The starting design is an antibody Fv modelled against acyl-coenzyme A thioesterase THEM4 from Sulfobacillus, where it sits over a loop and the neighbouring strands.

Target: MDEWQNNPCFICGNQNDQGMHVHFTYLPQEHLVQAEVVVTESWQGFKGIVHGGIIAGLLDDAMWHILWNETHVVSMTADLRVRYRKPLYINTPLLVIGKLVESTRRLMRAQAFIEQNQEVMASSEGTFLPAKGLHE

Starting design: VH: QVQLVQSGAEVKKPGASVKVSCKAFGYDFIRFAIHWVRQAPGQGLEWVGWIFPRIGLTNYAQKFQGRVTMTRDTSISTAYMELSRLRSDDTAVYYCARAKAGSPDFGGFAYWGQGTMVTVSS VL: DIQMTQSPSSVSASVGDRVTIACRASQSVRNYLNWYQQRPGKAPQLLIYAASNLHSGVPSRFSGSGSGTDFTLTINSLQPEDFATYYCQQYYYLPSTFGGGTKLEIK

Modelled complex:
């Protein structure tokens, strides 16, 4: 588990000096992952507002982490659907949550949510495929 | 100190509903799920489900799907479990519980309410 | 659902004895297994989490071992306060499930 956090990912990689250093915490009883994040102005779209691509990145990475913690299978995103409900503000704490939906030998599905100010601001669904050929 | 305090015992007739409360003290209520576990008299423990208070996300054991509703009021740090269409075999002590703090731990239920006896009898 | 089978269902022992309690999962739950102690009329109390880790404040005479499908709780040198019912819990699969319990009685 802890070995994967030393990757170069710009969201969660602790080795990426140019990244966000988001730390996902696994909640084994709930089968969730979560991270508290403050997004700085380096990642804004419109002034004061988190870029939609960064929102997608946070959601995608949360889904990847719940799948990793639940299955220990390295996977790649095959499909990602994001619902942008309300703007997310920079320099304001947000919570990202990843949830397992389904896991089979050939296909894994997850959901993720971002909360800010006690309201769900964005949500996503994703389909992931095992990445066995990438690390052979 | 983390503490979970539950509402008092209930006596109900078959077909009625019951709503048990669990008030949390000593931690940031919205950051941890509240789980519900029941124990019929002289029997073992049975997981009912959880609610994650920050966004109201729930997960129910399939056995209770359609009869259980978990809610919360974050302003008073209180979780609720409502069980409808009660039957005699729903007679049990109902506990709320919270997993051990600290990530990335491998969670055990470190904190339990005192339990609420729900008796369903005609 | 994952079946959790505890054995024995009850055991009689004396103060000072060593007792082992087994818990078997119907399929691998890795190390996602907890042990609880429940005294009559009280809520369960966490003893062991993640198969082998002692919860804060639990005496060192308690230990847990195992992984996958076979798990053991060991109590070395029983004390009077240890006579209770013990439950294992798996939380690797939803729904989380508990063993049927092992009642530890004074001989």
């Amino acid at each position: 588990m802890d070995e994967w956090q030393n990757n170069p990912c710009f969201i969660c990689g602790n080795q990426n000096d140019q990244g966000m250093h988001v730390h996902f915490t696994y909640l084994p009883q709930e089968h969730l992952v979560q991270a508290e994040v403050v997004v700085t102005e380096s990642w804004q779209g419109f002034k004061g507002i988190v870029h939609g691509g960064i929102i997608a990145g946070l959601l995608d990475d949360a889904m990847w982490h719940i799948l990793w913690n639940e299955t220990h299978v390295v996977s790649m995103t095959a499909d990602l659907r994001v619902r942008y409900r309300k703007p997310l503000y920079i320099n304001t704490p947000l919570l990202v949550i990843g949830k397992l939906v389904e896991s089979t030998r050939r296909l894994m599905r997850a959901q993720a949510f971002i909360e800010q100010n006690q309201e769900v601001m964005a949500s996503s669904e994703g389909t992931f495929l095992p990445a066995k050929g990438l690390h052979e | 100190q983390v503490q979970l305090v539950q509402s008092g015992a209930e006596v109900k007739k078959p077909g009625a509903s019951v709503k048990v409360s669990c008030k949390a003290f000593g931690y940031d209520f919205i950051r941890f799920a509240i789980h519900w576990v029941r124990q019929a008299p002289g029997q073992g423990l049975e997981w009912v489900g959880w609610i994650f208070p920050r966004i109201g996300l729930t997960n129910y054991a399939q056995k209770f799907q359609g009869r259980v509703t978990m809610t919360r009021d974050t302003s008073i740090s209180t979780a609720y479990m409502e069980l409808s269409r009660l039957r005699s075999d729903d007679t049990a002590v109902y506990y709320c519980a919270r997993a051990k703090a600290g990530s990335p731990d491998f969670g055990g239920f470190a904190y339990w309410g005192q339990g609420t006896m729900v008796t369903v009898s005609s | 659902d994952i079946q959790m089978t505890q054995s024995p269902s009850s055991v009689s022992a004396s103060v000072g004895d060593r007792v082992t309690i087994a818990c078997r999962a119907s399929q691998s739950v890795r190390n996602y297994l907890n042990w609880y102690q429940q005294r009559p009329g009280k809520a369960p109390q966490l003893l062991i989490y993640a198969a082998s880790n002692l919860h804060s404040g639990v005496p060192s005479r308690f230990s847990g071992s195992g992984s996958g499908t076979d798990f053991t709780l060991t109590i070395n040198s029983l004390q009077p306060e240890d006579f209770a019912t013990y439950y294992c819990q798996q939380y690797y699969y939803l729904p989380s499930t508990f063993g049927g319990g092992t009642k530890l009685e004074i001989k």

Numbering is sequential along each chain, not by antibody convention. Both chains surround the target's Pro28, Gln29 and Glu30, while CDR-H2 lies across the strands bearing Ile97 and Glu115. All structures and outcomes here are computed, not measured. Each candidate is built from and compared with the reference, the best design so far.

## Candidate 1

Heavy-chain His35 hydrogen-bonds to target Glu30, light-chain Tyr32 rests on target Tyr26 and Pro28, and light-chain Tyr93 grazes target His31. Can I order heavy-chain H35Y + light-chain Y32V + Y93P without risking binding?

Prediction: No, binding likely drops sharply. No reliable pose emerges to show which mutation is responsible.

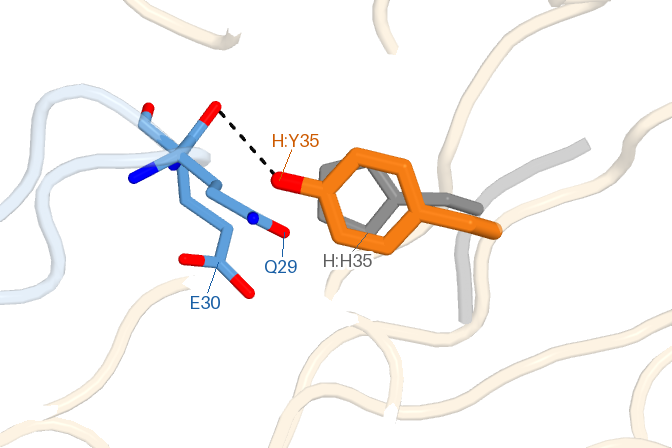
Heavy-chain H35Y (old side chain gray, new orange) beside target Gln29 and Glu30 (blue). In every panel, a dashed line is a polar contact in that particular model; some don't hold up in repeat predictions, and the text doesn't count them.

## Candidate 2

Heavy-chain Ile55 nestles among target Ile97, Phe113, Glu115 and Val120. Light-chain Tyr91 covers target Pro28 and Gln29, and neighbouring Tyr92 brushes target His31 and Glu70. Is heavy-chain I55L + light-chain Y91K + Y92F deleterious?

Prediction: Yes, severely, and the pose is uncertain. Losing the ring of light-chain Tyr91 is a plausible but unisolated cause.

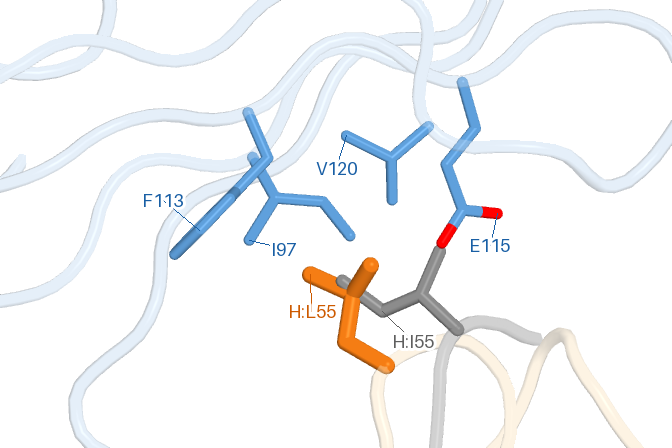
Heavy-chain I55L with target Ile97, Phe113, Glu115 and Val120.

## Candidate 3

Heavy-chain Ala99 scarcely reaches target Gln29 and Glu30; light-chain Leu94 leans on target His31. Is this binder improved by heavy-chain A99I + light-chain L94N?

Prediction: It appears so, and this becomes the reference. Ile99 packs against target Gln29, perhaps filling spare room, while Asn94 only skims target His31.

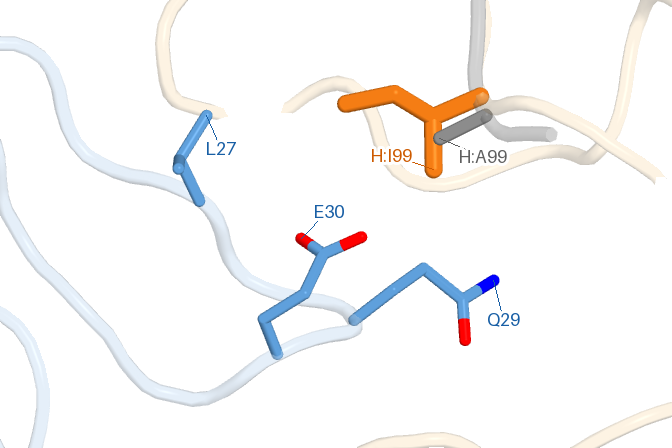
Heavy-chain A99I with target Leu27, Gln29 and Glu30.

## Candidate 4

Light-chain Asn34 lightly touches target Gln29. What happens to binding with light-chain N34F?

Prediction: It probably deteriorates greatly. There is no dependable pose, but a bulky ring may crowd the glutamine.

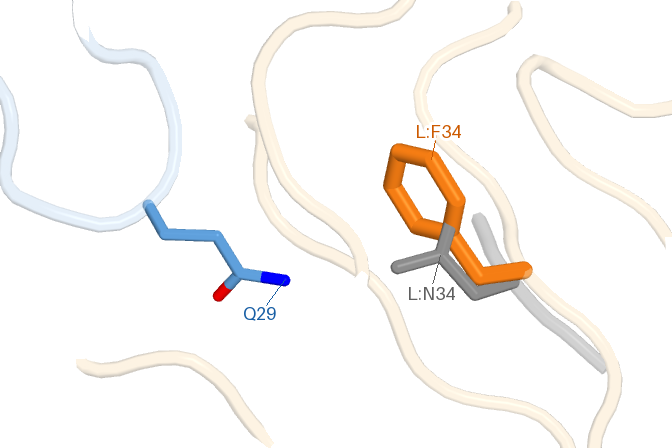
Light-chain N34F, overlaid on the reference pose, near target Gln29.

## Candidate 5

Heavy-chain Asp105 grazes target Pro28. Can I safely order heavy-chain D105E?

Prediction: Yes, binding should hold steady; the reference stays. Glutamate keeps the charge and merely brushes target Tyr26 and Pro28.

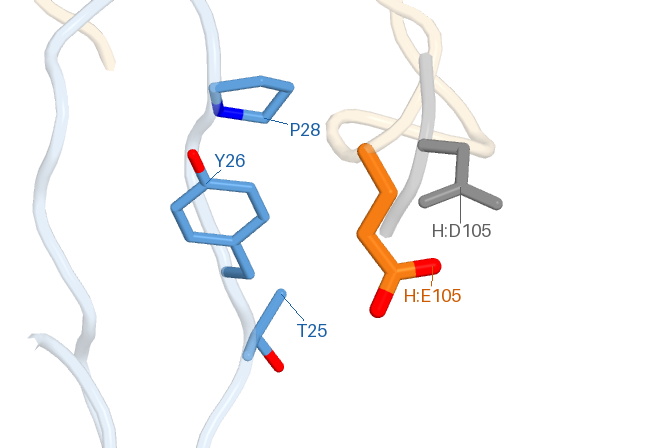
Heavy-chain D105E with target Thr25, Tyr26 and Pro28.

## Candidate 6

Heavy-chain Arg31 and Arg54 form salt bridges with target Glu36, and Arg54 also with target Glu115. Is heavy-chain R31V + R54V deleterious?

Prediction: Yes, strongly, leaving no trustworthy pose. Valine cannot pair with these acids, which probably explains the loss.

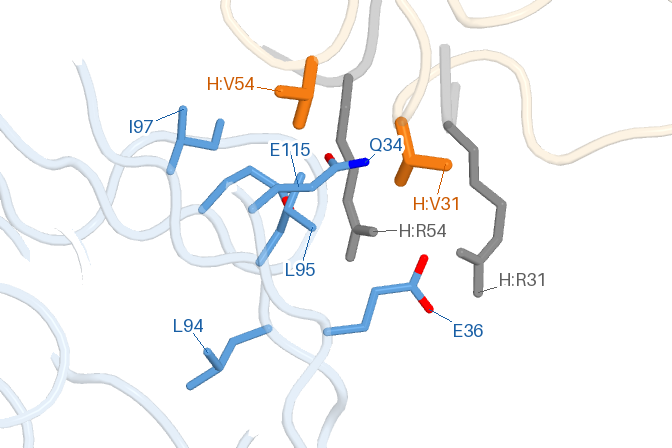
Heavy-chain R31V + R54V with target residues including Glu36, Leu95 and Glu115.

## Candidate 7

Heavy-chain His35 and Trp50 both contact target Glu30; light-chain Ser96 skims target Gln29. Is the binder improved by heavy-chain H35K + W50N + light-chain S96N?

Prediction: It appears not; binding worsens greatly. The pose is unresolved, though removing two rings may leave the target loop unsupported.

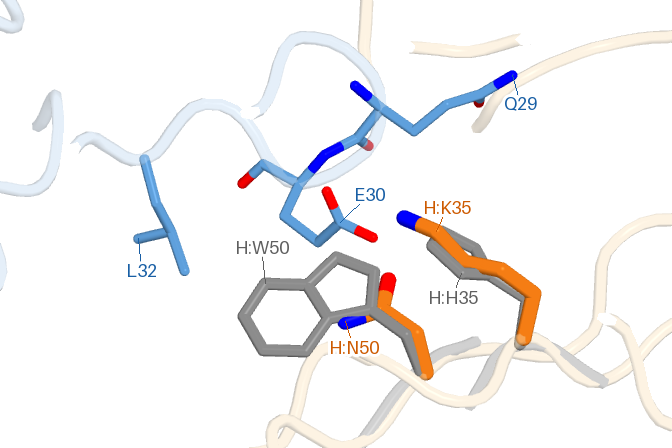
Heavy-chain H35K + W50N, overlaid on the reference pose, with target Gln29, Glu30 and Leu32.

## Candidate 8

Heavy-chain Gly102 makes no lasting target contact. What happens to binding with heavy-chain G102L?

Prediction: It probably improves greatly, making this the reference. Leu102 reaches target Leu27, likely burying hydrophobic surface that glycine cannot cover. Heavy-chain Ile99 also gains contact with target Glu30.

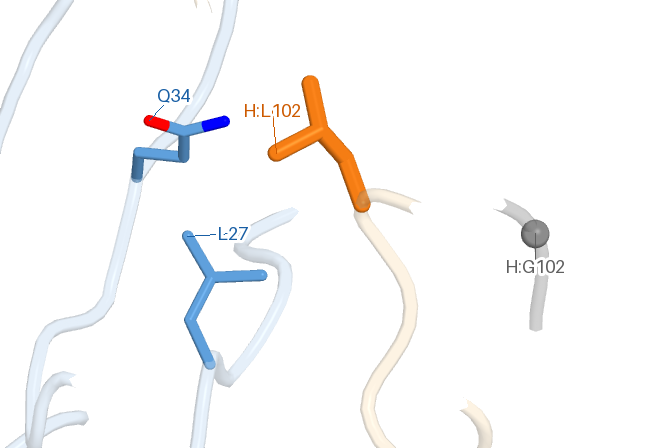
Heavy-chain G102L, the old binder overlaid on the new pose, with target Leu27 and Gln34.

## Candidate 9

Heavy-chain Arg54 pairs with target Glu115. Heavy-chain Gly107 makes a backbone hydrogen bond to target Gln29, which light-chain Tyr91 also contacts. Can I order heavy-chain R54K + G107N + light-chain Y91N without losing binding?

Prediction: No, binding likely falls steeply. Three contact residues change together, and without a reliable pose their effects are unclear.

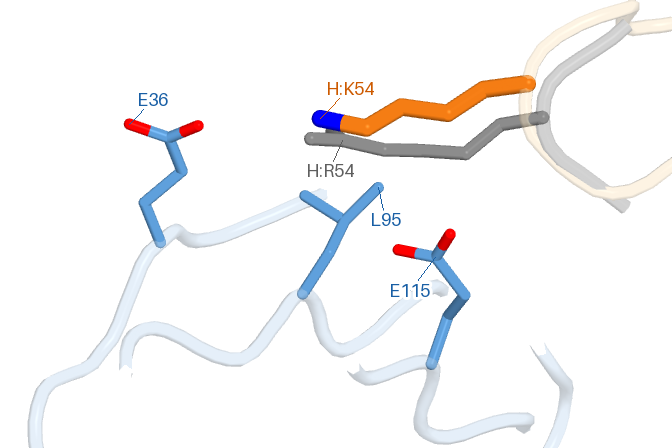
Heavy-chain R54K with target Glu36, Leu95 and Glu115.

## Candidate 10

Heavy-chain Ser103 skims target Thr25 through Pro28; light-chain Tyr32 lies against target Tyr26 and Pro28. Is heavy-chain S103Y + light-chain Y32E deleterious?

Prediction: Yes, markedly. Tyr103 finds no steady partner, Glu32 hardly reaches target Pro28, and heavy-chain Leu102 leaves target Leu27. Lost hydrophobic packing probably outweighs contacts gained elsewhere.

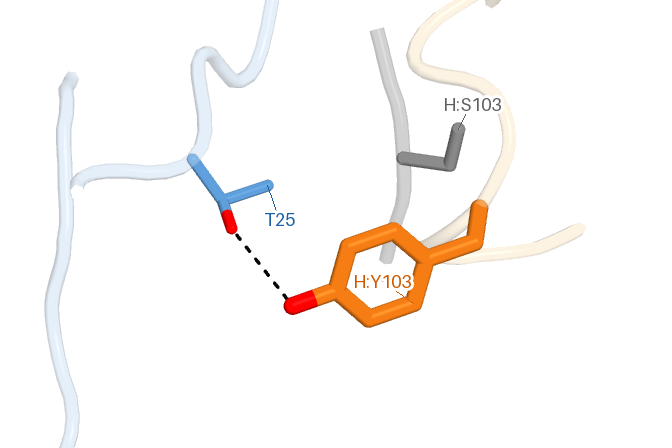
Heavy-chain S103Y near target Thr25.

## Candidate 11

Heavy-chain Ile55 occupies the target patch around Ile97 and Phe113, while heavy-chain Gly107 bonds to target Gln29. Is the binder improved by heavy-chain I55R + G107N?

Prediction: Apparently not; binding worsens considerably. Asn107 keeps the backbone bond. Arg55 gains a salt bridge to target Glu115 but loses Ile97 and Phe113, suggesting that charge pairing cannot replace nonpolar packing here.

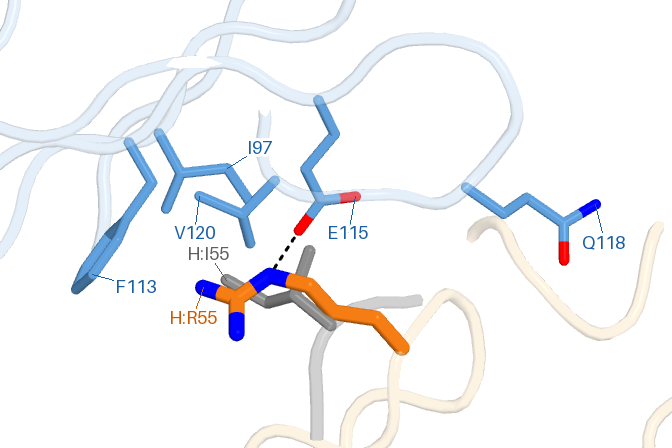
Heavy-chain I55R with target Ile97, Phe113, Glu115, Gln118 and Val120.

## Candidate 12

Light-chain Gln89 hydrogen-bonds to target Gln29; light-chain Tyr93 grazes target His31. What happens to binding with light-chain Q89N + Y93T?

Prediction: It probably stays level, and the reference stands. The shorter Asn89 loses its bond, which thus seems dispensable. The backbone bond to target Gln29 shifts from heavy-chain Gly107 to Gly108.

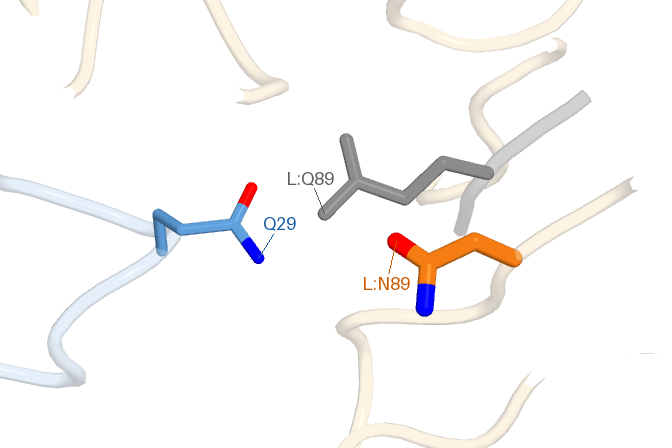
Light-chain Q89N beside target Gln29.

## Candidate 13

Heavy-chain Phe52 covers target Leu95 and Ile97; heavy-chain Leu102 meets target Leu27. Can I order heavy-chain F52W + L102W without worry?

Prediction: No, binding likely drops sharply. Trp102 retains target Leu27, but Trp52 moves to target Leu32 and Gln34. The larger rings may fit poorly, costing the packing on target Leu95 and Ile97.

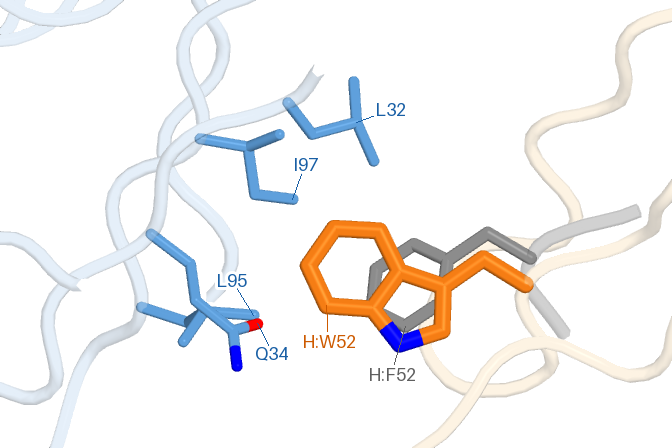
Heavy-chain F52W with target Leu32, Gln34, Leu95 and Ile97.

## Candidate 14

Heavy-chain Arg31 pairs with target Glu36, heavy-chain Ile99 contacts target Gln29 and Glu30, and light-chain Tyr93 brushes target His31. Is heavy-chain R31K + I99V + light-chain Y93S deleterious?

Prediction: No, it is neutral, and the reference is unchanged. Lys31 loses the salt bridge, suggesting it matters little, and Val99 still packs against target Gln29.

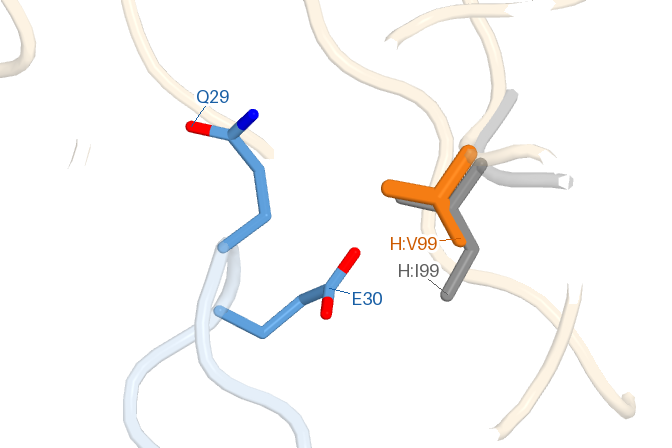
Heavy-chain I99V with target Gln29 and Glu30.

## Candidate 15

Heavy-chain Phe106 has no steady target contact. Light-chain Tyr92 grazes target His31 and Glu70, and light-chain Asn94 now rests on that histidine. Is the binder improved by heavy-chain F106S + light-chain Y92R + N94L?

Prediction: It appears so; this becomes the reference. Light-chain Arg30 gains a hydrogen bond to the backbone of target Asn69. Contacts at the mutated positions are unchanged, leaving the cause unclear.

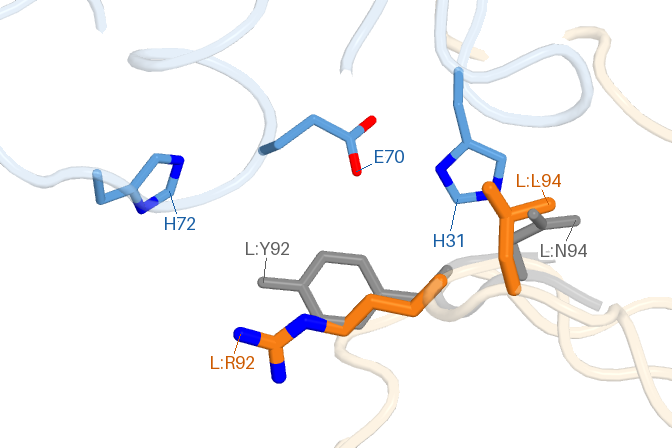
Light-chain Y92R + N94L with target His31, Glu70 and His72.

## Candidate 16

Heavy-chain His35 touches target Gln29 and hydrogen-bonds to Glu30; heavy-chain Pro104 skims target Thr25, Tyr26 and Pro28. What happens to binding with heavy-chain H35K + P104I?

Prediction: It probably deteriorates greatly. Lys35 forms a salt bridge with target Glu30, and Ile104 packs against target Tyr26 and Pro28. However, target Gln29 loses the histidine's packing and its bond to light-chain Gln89, suggesting a disturbed fit.

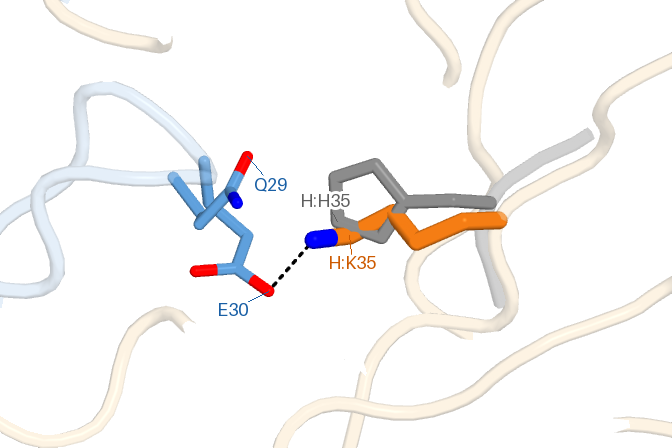
Heavy-chain H35K with target Gln29 and Glu30.

## Candidate 17

Heavy-chain Phe109 lies against target Gln29. Can I order heavy-chain F109Q without risking binding?

Prediction: No, binding likely falls steeply. Gln109 makes no lasting target contact, and heavy-chain Leu102 loses target Leu27. The ring probably both supports the target's glutamine and helps position CDR-H3.

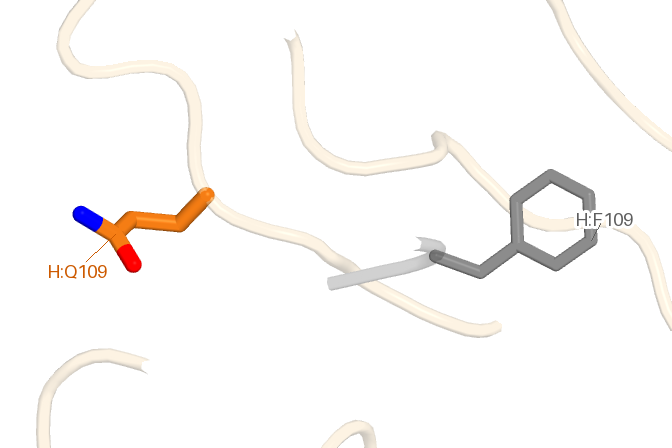
Heavy-chain F109Q, the old binder overlaid on the new pose, with no target residue near enough to draw.

## What the predictions favor

Candidate 15 is best overall, with predicted binding far better than the start. It carries heavy-chain A99I + G102L + F106S + light-chain Y92R, with light-chain position 94 back at leucine.

Final design: VH: QVQLVQSGAEVKKPGASVKVSCKAFGYDFIRFAIHWVRQAPGQGLEWVGWIFPRIGLTNYAQKFQGRVTMTRDTSISTAYMELSRLRSDDTAVYYCARIKALSPDSGGFAYWGQGTMVTVSS VL: DIQMTQSPSSVSASVGDRVTIACRASQSVRNYLNWYQQRPGKAPQLLIYAASNLHSGVPSRFSGSGSGTDFTLTINSLQPEDFATYYCQQYRYLPSTFGGGTKLEIK

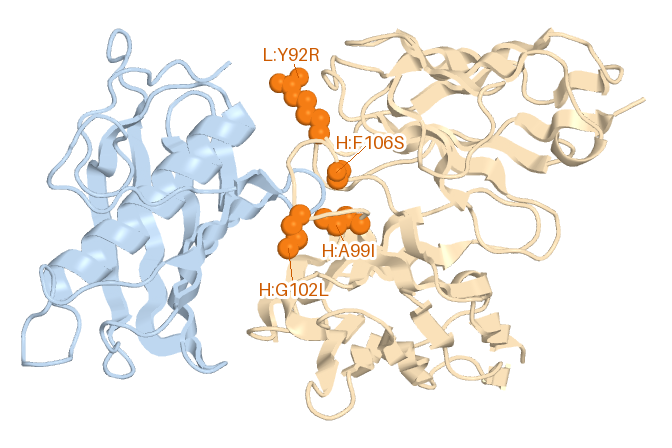
The final complex, target pale blue and binder pale orange, with side chains that differ from the start as orange spheres.

The predictions favor enclosing the target's Pro28–Glu30 loop with rings: heavy-chain His35, Trp50 and Phe109, and light-chain Tyr32 and Tyr91, although only Phe109 is tested alone. They also favor isoleucine or valine at heavy-chain 99 and, most clearly, leucine at heavy-chain 102 against target Leu27. On the strands, they favor nonpolar heavy-chain Phe52 and Ile55, with Arg54 pairing with target Glu115.

Heavy-chain 31 and 105 and light-chain 89 and 93 appear to tolerate the substitutions tried. The modelled losses argue against bulk at light-chain 34, enlarging heavy-chain 52 and 102 together, and trading close packing for a new salt bridge.